# An antibody Fv against a Bacillaceae transposase

The starting design is an antibody Fv that sits against helices and adjoining loops of a Bacillaceae transposase, possibly a single domain of that protein.

Target sequence: MYQRARRTFTAEFKQQMVQLYLNGKPRKDIIREYELTPSSLDKWINQHQTTGSFQEKDNLTPEQKEIQELRKRNKQLEMENDILKQAAPILGRK

Starting design: VH: EVQLVESGGGLVQPGGSLRLSCAASEIILLYVKMRWVRQAPGKGLEWVSDIFGPSDPDYADSVKGRFSISRDNSKNTMYLQMSDLRAEDTAVYYCARLEYAEDDVKEVWGQGTTVTVSS VL: DIQMTQSPASLSASVGDRVTISCQASQDIDDELNWYQHKPGRAPKLLIFDASNLHTGVPSRFSGSGSGTHFTLTISSLQPEDIATYYCLQKDTDPVTFGGGTKVEIK

Computed backbone of the complex, before any changes:
Amino acid sequence: MYQRARRTFTAEFKQQMVQLYLNGKPRKDIIREYELTPSSLDKWINQHQTTGSFQEKDNLTPEQKEIQELRKRNKQLEMENDILKQAAPILGRK
Amino acid sequence: EVQLVESGGGLVQPGGSLRLSCAASEIILLYVKMRWVRQAPGKGLEWVSDIFGPSDPDYADSVKGRFSISRDNSKNTMYLQMSDLRAEDTAVYYCARLEYAEDDVKEVWGQGTTVTVSS
Amino acid sequence: DIQMTQSPASLSASVGDRVTISCQASQDIDDELNWYQHKPGRAPKLLIFDASNLHTGVPSRFSGSGSGTHFTLTISSLQPEDIATYYCLQKDTDPVTFGGGTKVEIK
């Protein structure tokens, strides 16, 4: 007995469904009108909030991750530097 | 690792009300499904309610109109407001968080809180 | 609502035995089925998601199979800590529904 193949969806389709939800279309309506399972739609929306994309190649390369970390560290160092300059004549200036 | 702790259970008379809480040890992302499941004495597990995101609830027919699920993300807590309680609502109530990773499911459950509805 | 029928309702087996539990759906649910382990006084624990995927941290002696309407959970070599009640849950169609459970005991 052959096992039935699972349905698959393009990254583009998943993004379209998520965008409908984020734009205010009721979750139940999306499930019904596009004949989705609740678990699939919920999964796609959850995944979108963590990555912003459904493309597997949208995962950051090691070099891109390093750039992201350096930007984060740079922002932190700028904030620390501003604190050290607290004696500036005008309060609230950085 | 995320932990969930239920509270608010207790003894209540028929027709009474209780609010159950499910507190998470870490911030719950906005678009994560939270779930209540109960087990009555001598019975199996029964789904009670889900909430997806900030305002997308669903309920079992047996509790619809009497129970209300909600989230307060500022307190990192989910609630189940139970009203018009009946003997058949007597159960241990469990909360769960369902989060989907790219290649796995992160599903976490609380320890349960007991609700007893009795005259 | 989709009815989920588990069999057997209970079973008793020896340590090291292979245990198979089945779950039958009242309609085609594709692979949208989870298996849970529940011990008295403890939280339910996800074992298998989407019919056949082993959840993180679950021992490899647990496996799931099936699609459509008939599903099985297998414990390849029963251990003392596997004494529990096992439930299937369908998530293809709202409302999600549990099976009636299968209680597993050690002889």

All structures and changes in binding described here are computed predictions, with no measurement to confirm them. Binder residues are marked HC (heavy chain) or LC (light chain) and numbered sequentially along each chain; unmarked residues are the target's.

HC Y31 and HC F52 rest against the target around Y21 and I45. Nearby, HC K33 forms a salt bridge with D42, and HC D58 with K28. The light chain reaches R6, P38 and S39.

## The light-chain edge and the Y21–I45 surface

LC K91 lies against S39, so what does LC K91Y do? The mutant scores level with the starting design, which remains the incumbent, the best design so far. Tyrosine also rests on S39, suggesting that either side chain can serve.

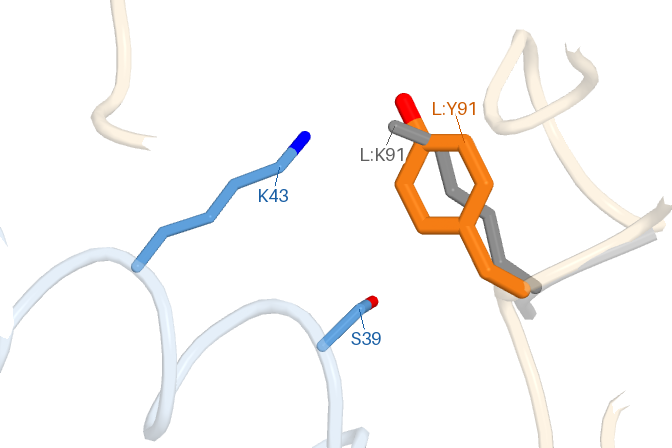
LC K91Y near S39 and K43, overlaid in the new pose, with the old side chain gray, the new one orange and target residues blue. Only one of the repeated predictions is pictured each time, with dashes for its possible hydrogen bonds; the text goes by what most predictions agree on, which may be fewer bonds.

HC F52 contacts Y21, R27, D42 and I45, while LC D28 grazes R4. How does HC F52V + LC D28Y fare? It scores below the incumbent. No reliable pose emerges, so the loss of the phenyl ring is only a suspected cause.

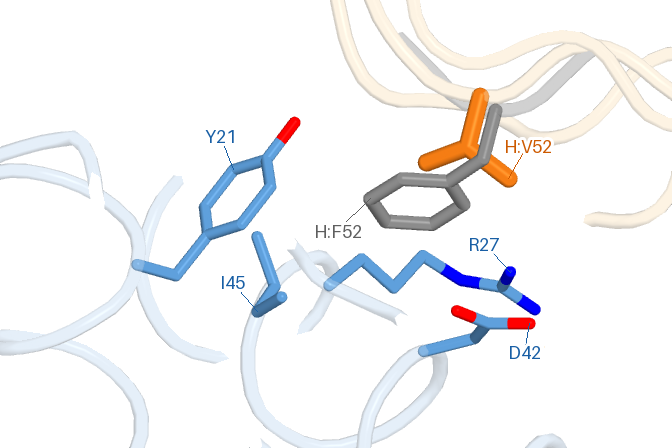
HC F52V placed on the incumbent's pose, with Y21, R27, D42 and I45.

What follows when LC D31N neutralizes an aspartate paired with R6? The score is about unchanged. Asparagine makes no lasting contact, so that salt bridge appears dispensable.

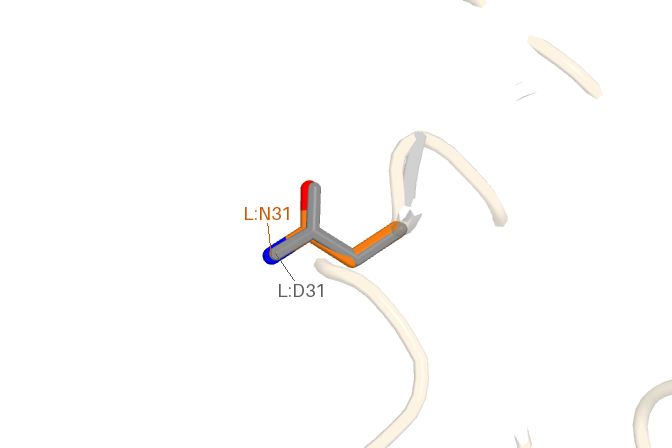
LC D31N, with no target residue close enough to draw.

HC F52 and HC D56 both lean on R27. Where does HC F52R + HC D56Y land? Far below the incumbent. The pose is uncertain, but adding positive charge and removing negative charge beside R27 and K28 plausibly causes repulsion.

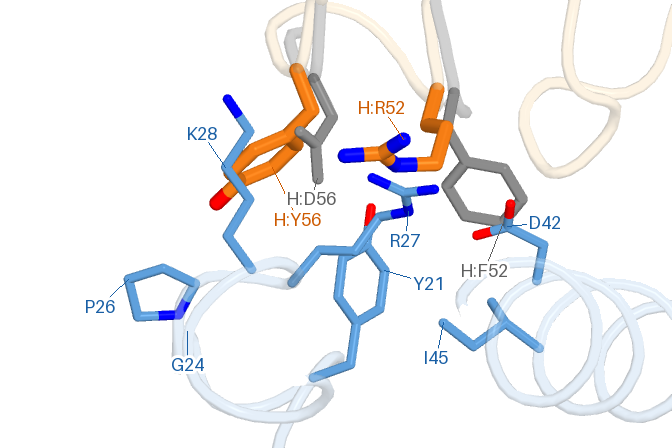
HC F52R + HC D56Y placed on the incumbent's pose, near Y21, R27, K28, D42 and I45.

HC L29 rests on Q49, and LC D30 skims R4 and R6. What comes of HC L29Y + LC D30E? The designs roughly tie. Tyrosine touches Q49 and T50, and the longer glutamate forms a salt bridge with R4, yet these additions bring no clear benefit.

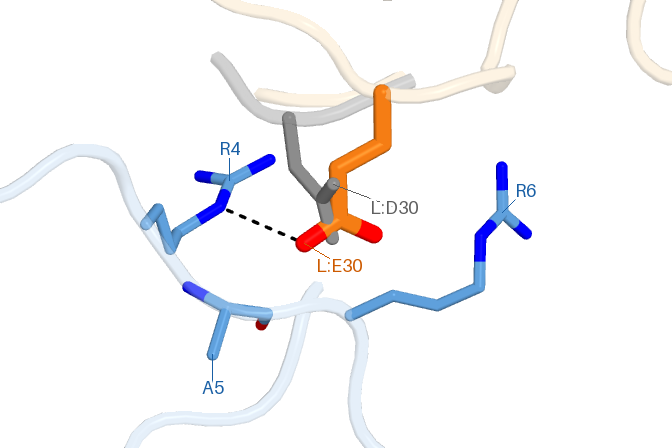
LC D30E beside R4, A5 and R6.

What does HC F52V do alone, replacing the ring that meets Y21, R27, D42 and I45? This mutant scores below the incumbent. Valine retains only R27, and is probably too short to cover the surface that phenylalanine spans.

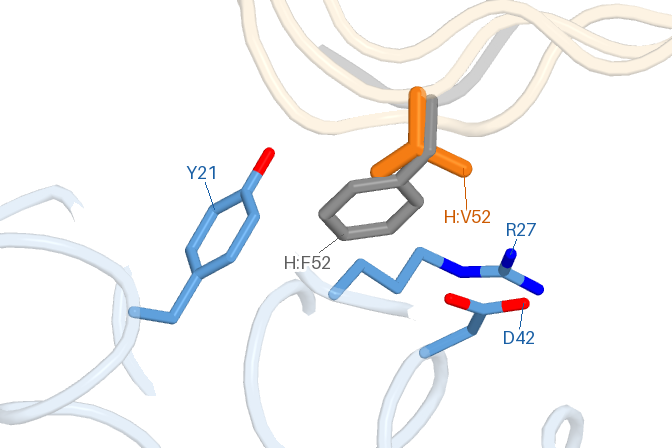
HC F52V overlaid in the new pose, with Y21, R27 and D42.

HC Y31 lies against Y21, L22, I45 and Q49, while HC K33 pairs with D42 close to the like-charged R27. How does HC Y31L + HC K33H compare? It comes in below the incumbent. The pose shifts, leucine keeps I45 and Q49, and histidine scarcely reaches D42. Losing the salt bridge may be responsible, though the mutations are not tested separately.

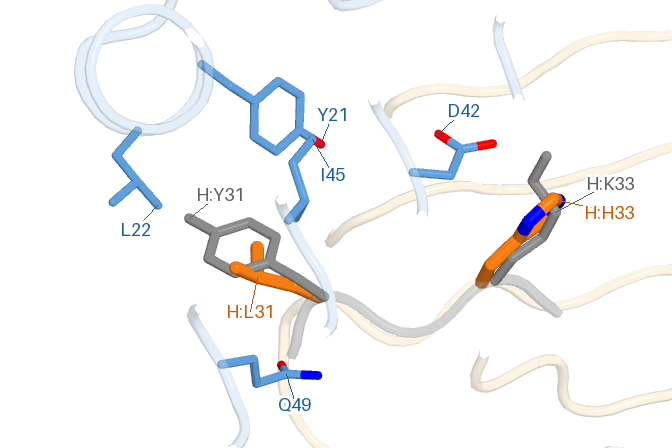
HC Y31L + HC K33H overlaid in the new pose, with Y21, L22, D42, I45 and Q49.

LC D94 sits against P38; what is the effect of LC D94N? The score hardly moves. The neutral amide only brushes P38, but a new salt bridge from HC D58 to R27 may compensate.

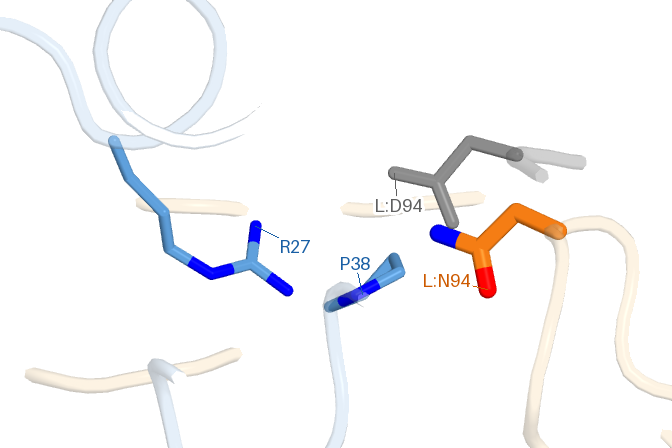
LC D94N near R27 and P38.

HC L29 touches Q49, and HC Y31 covers Y21, L22, I45 and Q49. What happens with HC L29P + HC Y31N? It scores above the incumbent and replaces it. Asparagine hydrogen-bonds to Y21 while keeping contact with I45, and in a shifted pose HC D56 forms salt bridges with R27 and K28. The small polar side chain and a loop stiffened by proline may together allow this seating.

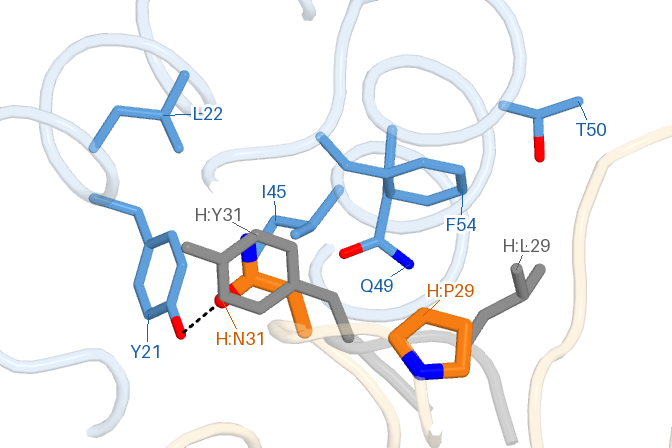
HC L29P + HC Y31N with Y21, L22, I45, Q49, T50 and F54.

## The R27–K28 patch and LC CDR3

HC D58 now only grazes K28. What does HC D58A change? The mutant falls below the new incumbent. Alanine has no stable contact, and the bridge from HC D56 to K28 disappears, as does the contact of LC D94 with P38. The aspartate seems to support a wider charged network.

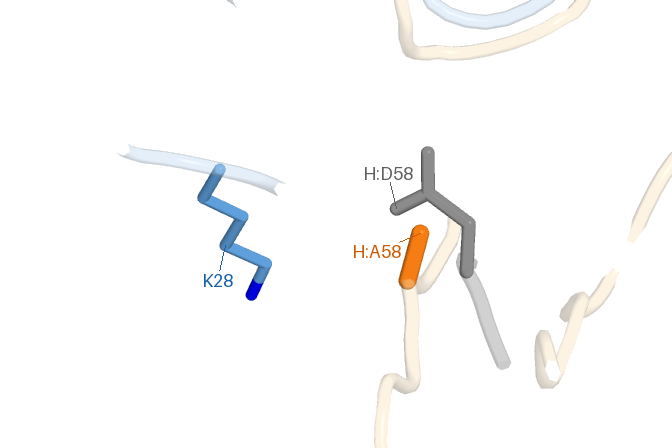
HC D58A near K28.

LC T93 makes glancing contact with R4, so how does LC T93I do? It scores on a par with the incumbent. Isoleucine finds no steady partner, suggesting that this position contributes little.

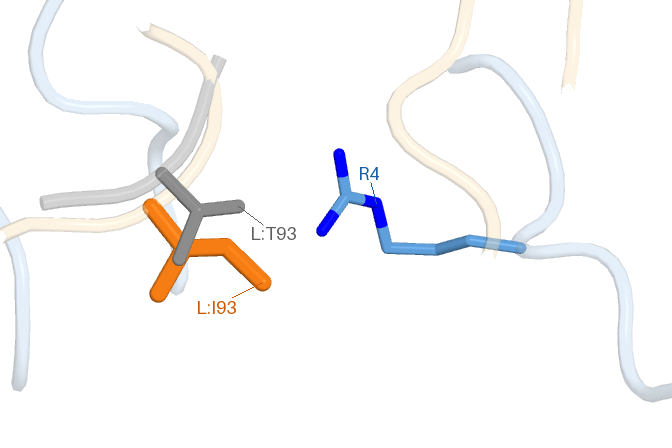
LC T93I near R4.

HC D56 rests on R27 and pairs with both R27 and K28. What is the result of HC D56F? It scores far below the incumbent. No dependable pose is found, but phenylalanine cannot form salt bridges, and their loss is the likely cost.

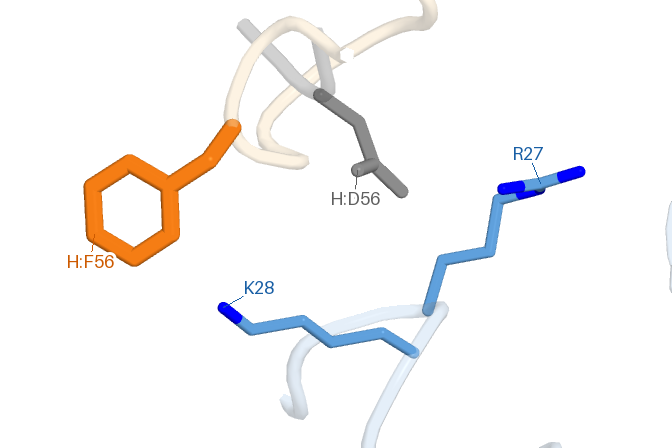
HC D56F beside R27 and K28.

LC P95 has no regular contact with the target. Where does LC P95L place? Above the incumbent, and it is carried forward. Leucine makes no steady contact either, but HC D58 regains its bridge to K28 amid other gains and losses. Replacing proline may let the loop settle differently, an indirect effect that the contacts cannot establish.

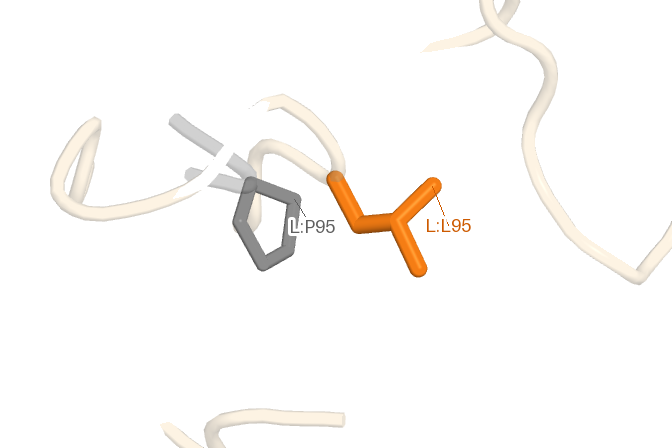
LC P95L, with no target residue close enough to draw.

## HC CDR3 and the surrounding loops

HC I28 has no steady target partner, and HC Y100 makes a backbone hydrogen bond with N46. How does HC I28T + HC Y100W turn out? The pair scores above the incumbent and takes its place. Tryptophan keeps that bond and spreads over D42, K43, N46 and Q47, while threonine remains unengaged. The broad indole lying along the helix is the likelier contributor, although no mutant isolates it.

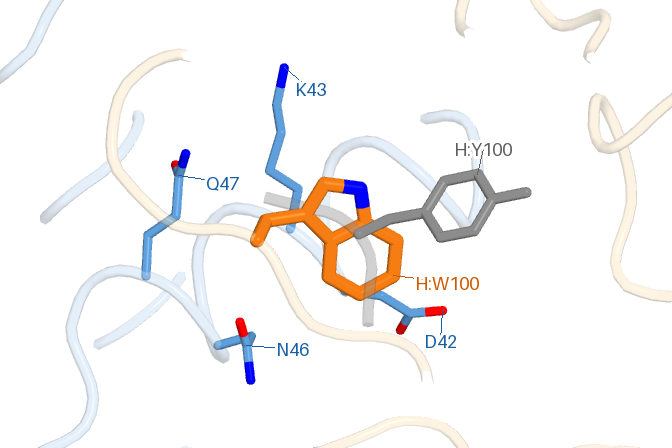
HC Y100W with D42, K43, N46 and Q47.

HC M34 lacks a lasting target contact, whereas LC D92 pairs with R4. What does HC M34L + LC D92Y yield? Much the same score. Leucine stays unengaged, and tyrosine exchanges the salt bridge for contact with T37, perhaps an even trade.

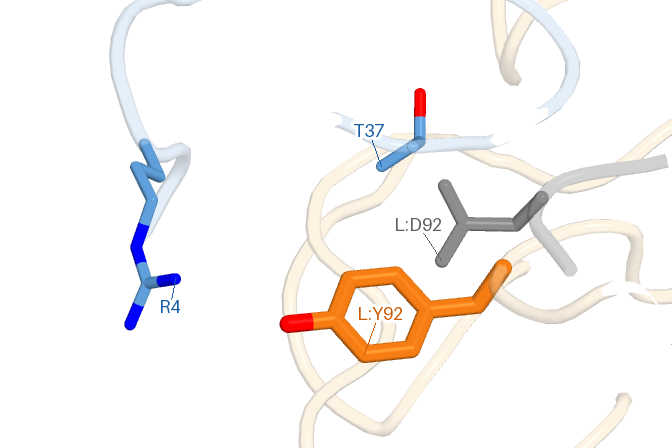
LC D92Y near R4 and T37.

What about HC D103N, at an aspartate with no consistent target contact? It scores level with the incumbent. Asparagine finds no partner either, so this charge probably matters little.

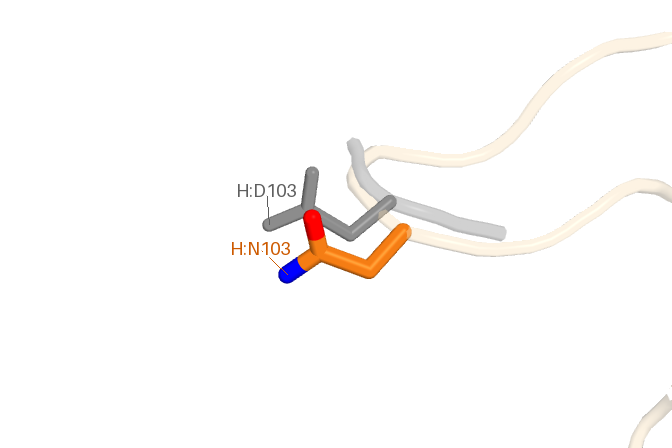
HC D103N, with no target residue close enough to draw.

HC F52 still spans Y21, R27, D42 and I45. How does HC F52K perform? The score drops far below the incumbent's. Lysine touches R27 and D42 but loses Y21 and I45, and HC N31 loses its backbone hydrogen bonds. A flexible cation beside R27 is probably a poor substitute for a flat, nonpolar ring.

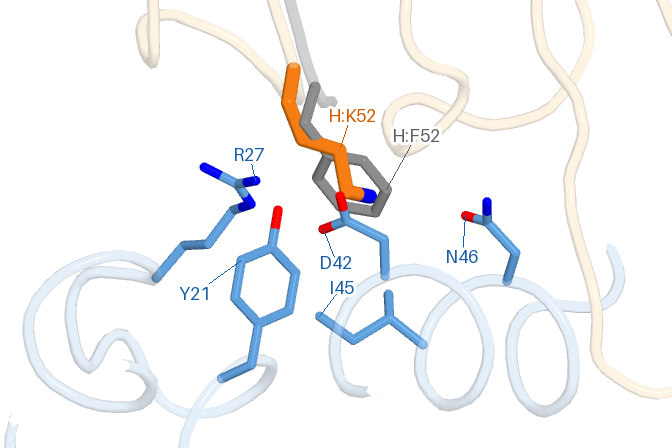
HC F52K with Y21, R27, D42, I45 and N46.

HC D58 now pairs with R27 and K28, and LC D28 makes a backbone hydrogen bond with R4. Where does HC D58F + LC D28S stand? It scores below the incumbent. Phenylalanine leans on R27, serine loses R4, and the salt bridges of both HC D58 and HC D56 vanish. As with HC D58A, removing this charge appears to unsettle its neighbor, though the LC mutation may contribute.

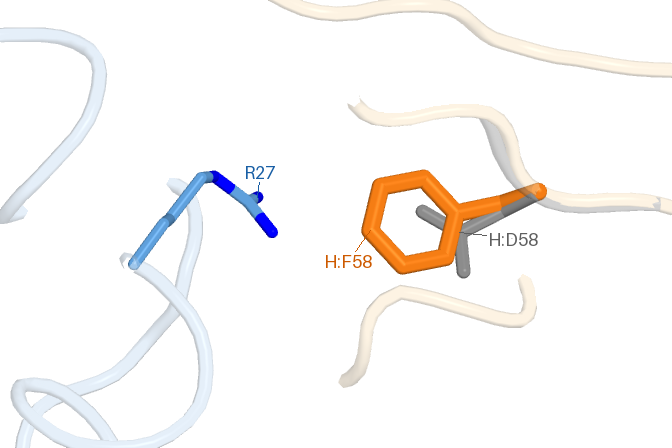
HC D58F overlaid in the new pose, beside R27.

## The interface as a whole

The best design carries HC I28T + HC L29P + HC Y31N + HC Y100W + LC P95L. It scores far above the start in predicted binding, and its interface is modelled with confidence.

Final design: VH: EVQLVESGGGLVQPGGSLRLSCAASEITPLNVKMRWVRQAPGKGLEWVSDIFGPSDPDYADSVKGRFSISRDNSKNTMYLQMSDLRAEDTAVYYCARLEWAEDDVKEVWGQGTTVTVSS VL: DIQMTQSPASLSASVGDRVTISCQASQDIDDELNWYQHKPGRAPKLLIFDASNLHTGVPSRFSGSGSGTHFTLTISSLQPEDIATYYCLQKDTDLVTFGGGTKVEIK

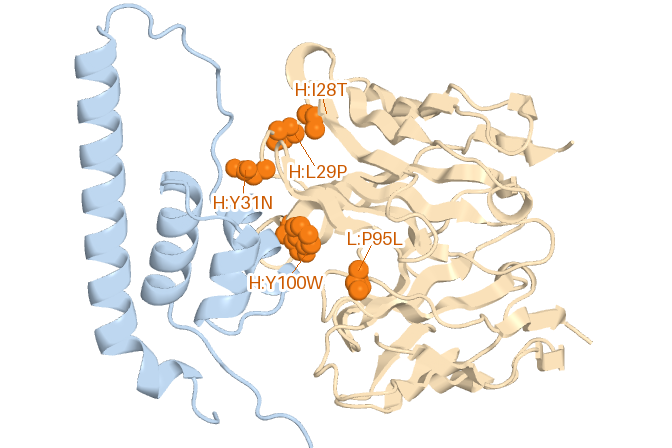
The final complex, with the target pale blue, the binder pale orange and side chains that differ from the start as orange spheres.

The predictions favor a nonpolar aromatic ring, HC F52, against Y21 and I45, and acidic side chains, HC D56 and HC D58, facing R27 and K28. With less certainty, because the evidence comes from paired mutations, they favor a small hydrogen-bonding residue, HC N31, beside Y21, a positive HC K33 opposite D42, and a broad aromatic, HC W100, along the D42–Q47 stretch. LC L95 and possibly HC P29 appear to help indirectly through loop shape.

The light-chain contacts near R4, R6 and S39 tolerate several substitutions without clear gain. The changes to avoid, by these predictions, are shrinking HC F52, making it positive, or removing the negative charges that face R27 and K28.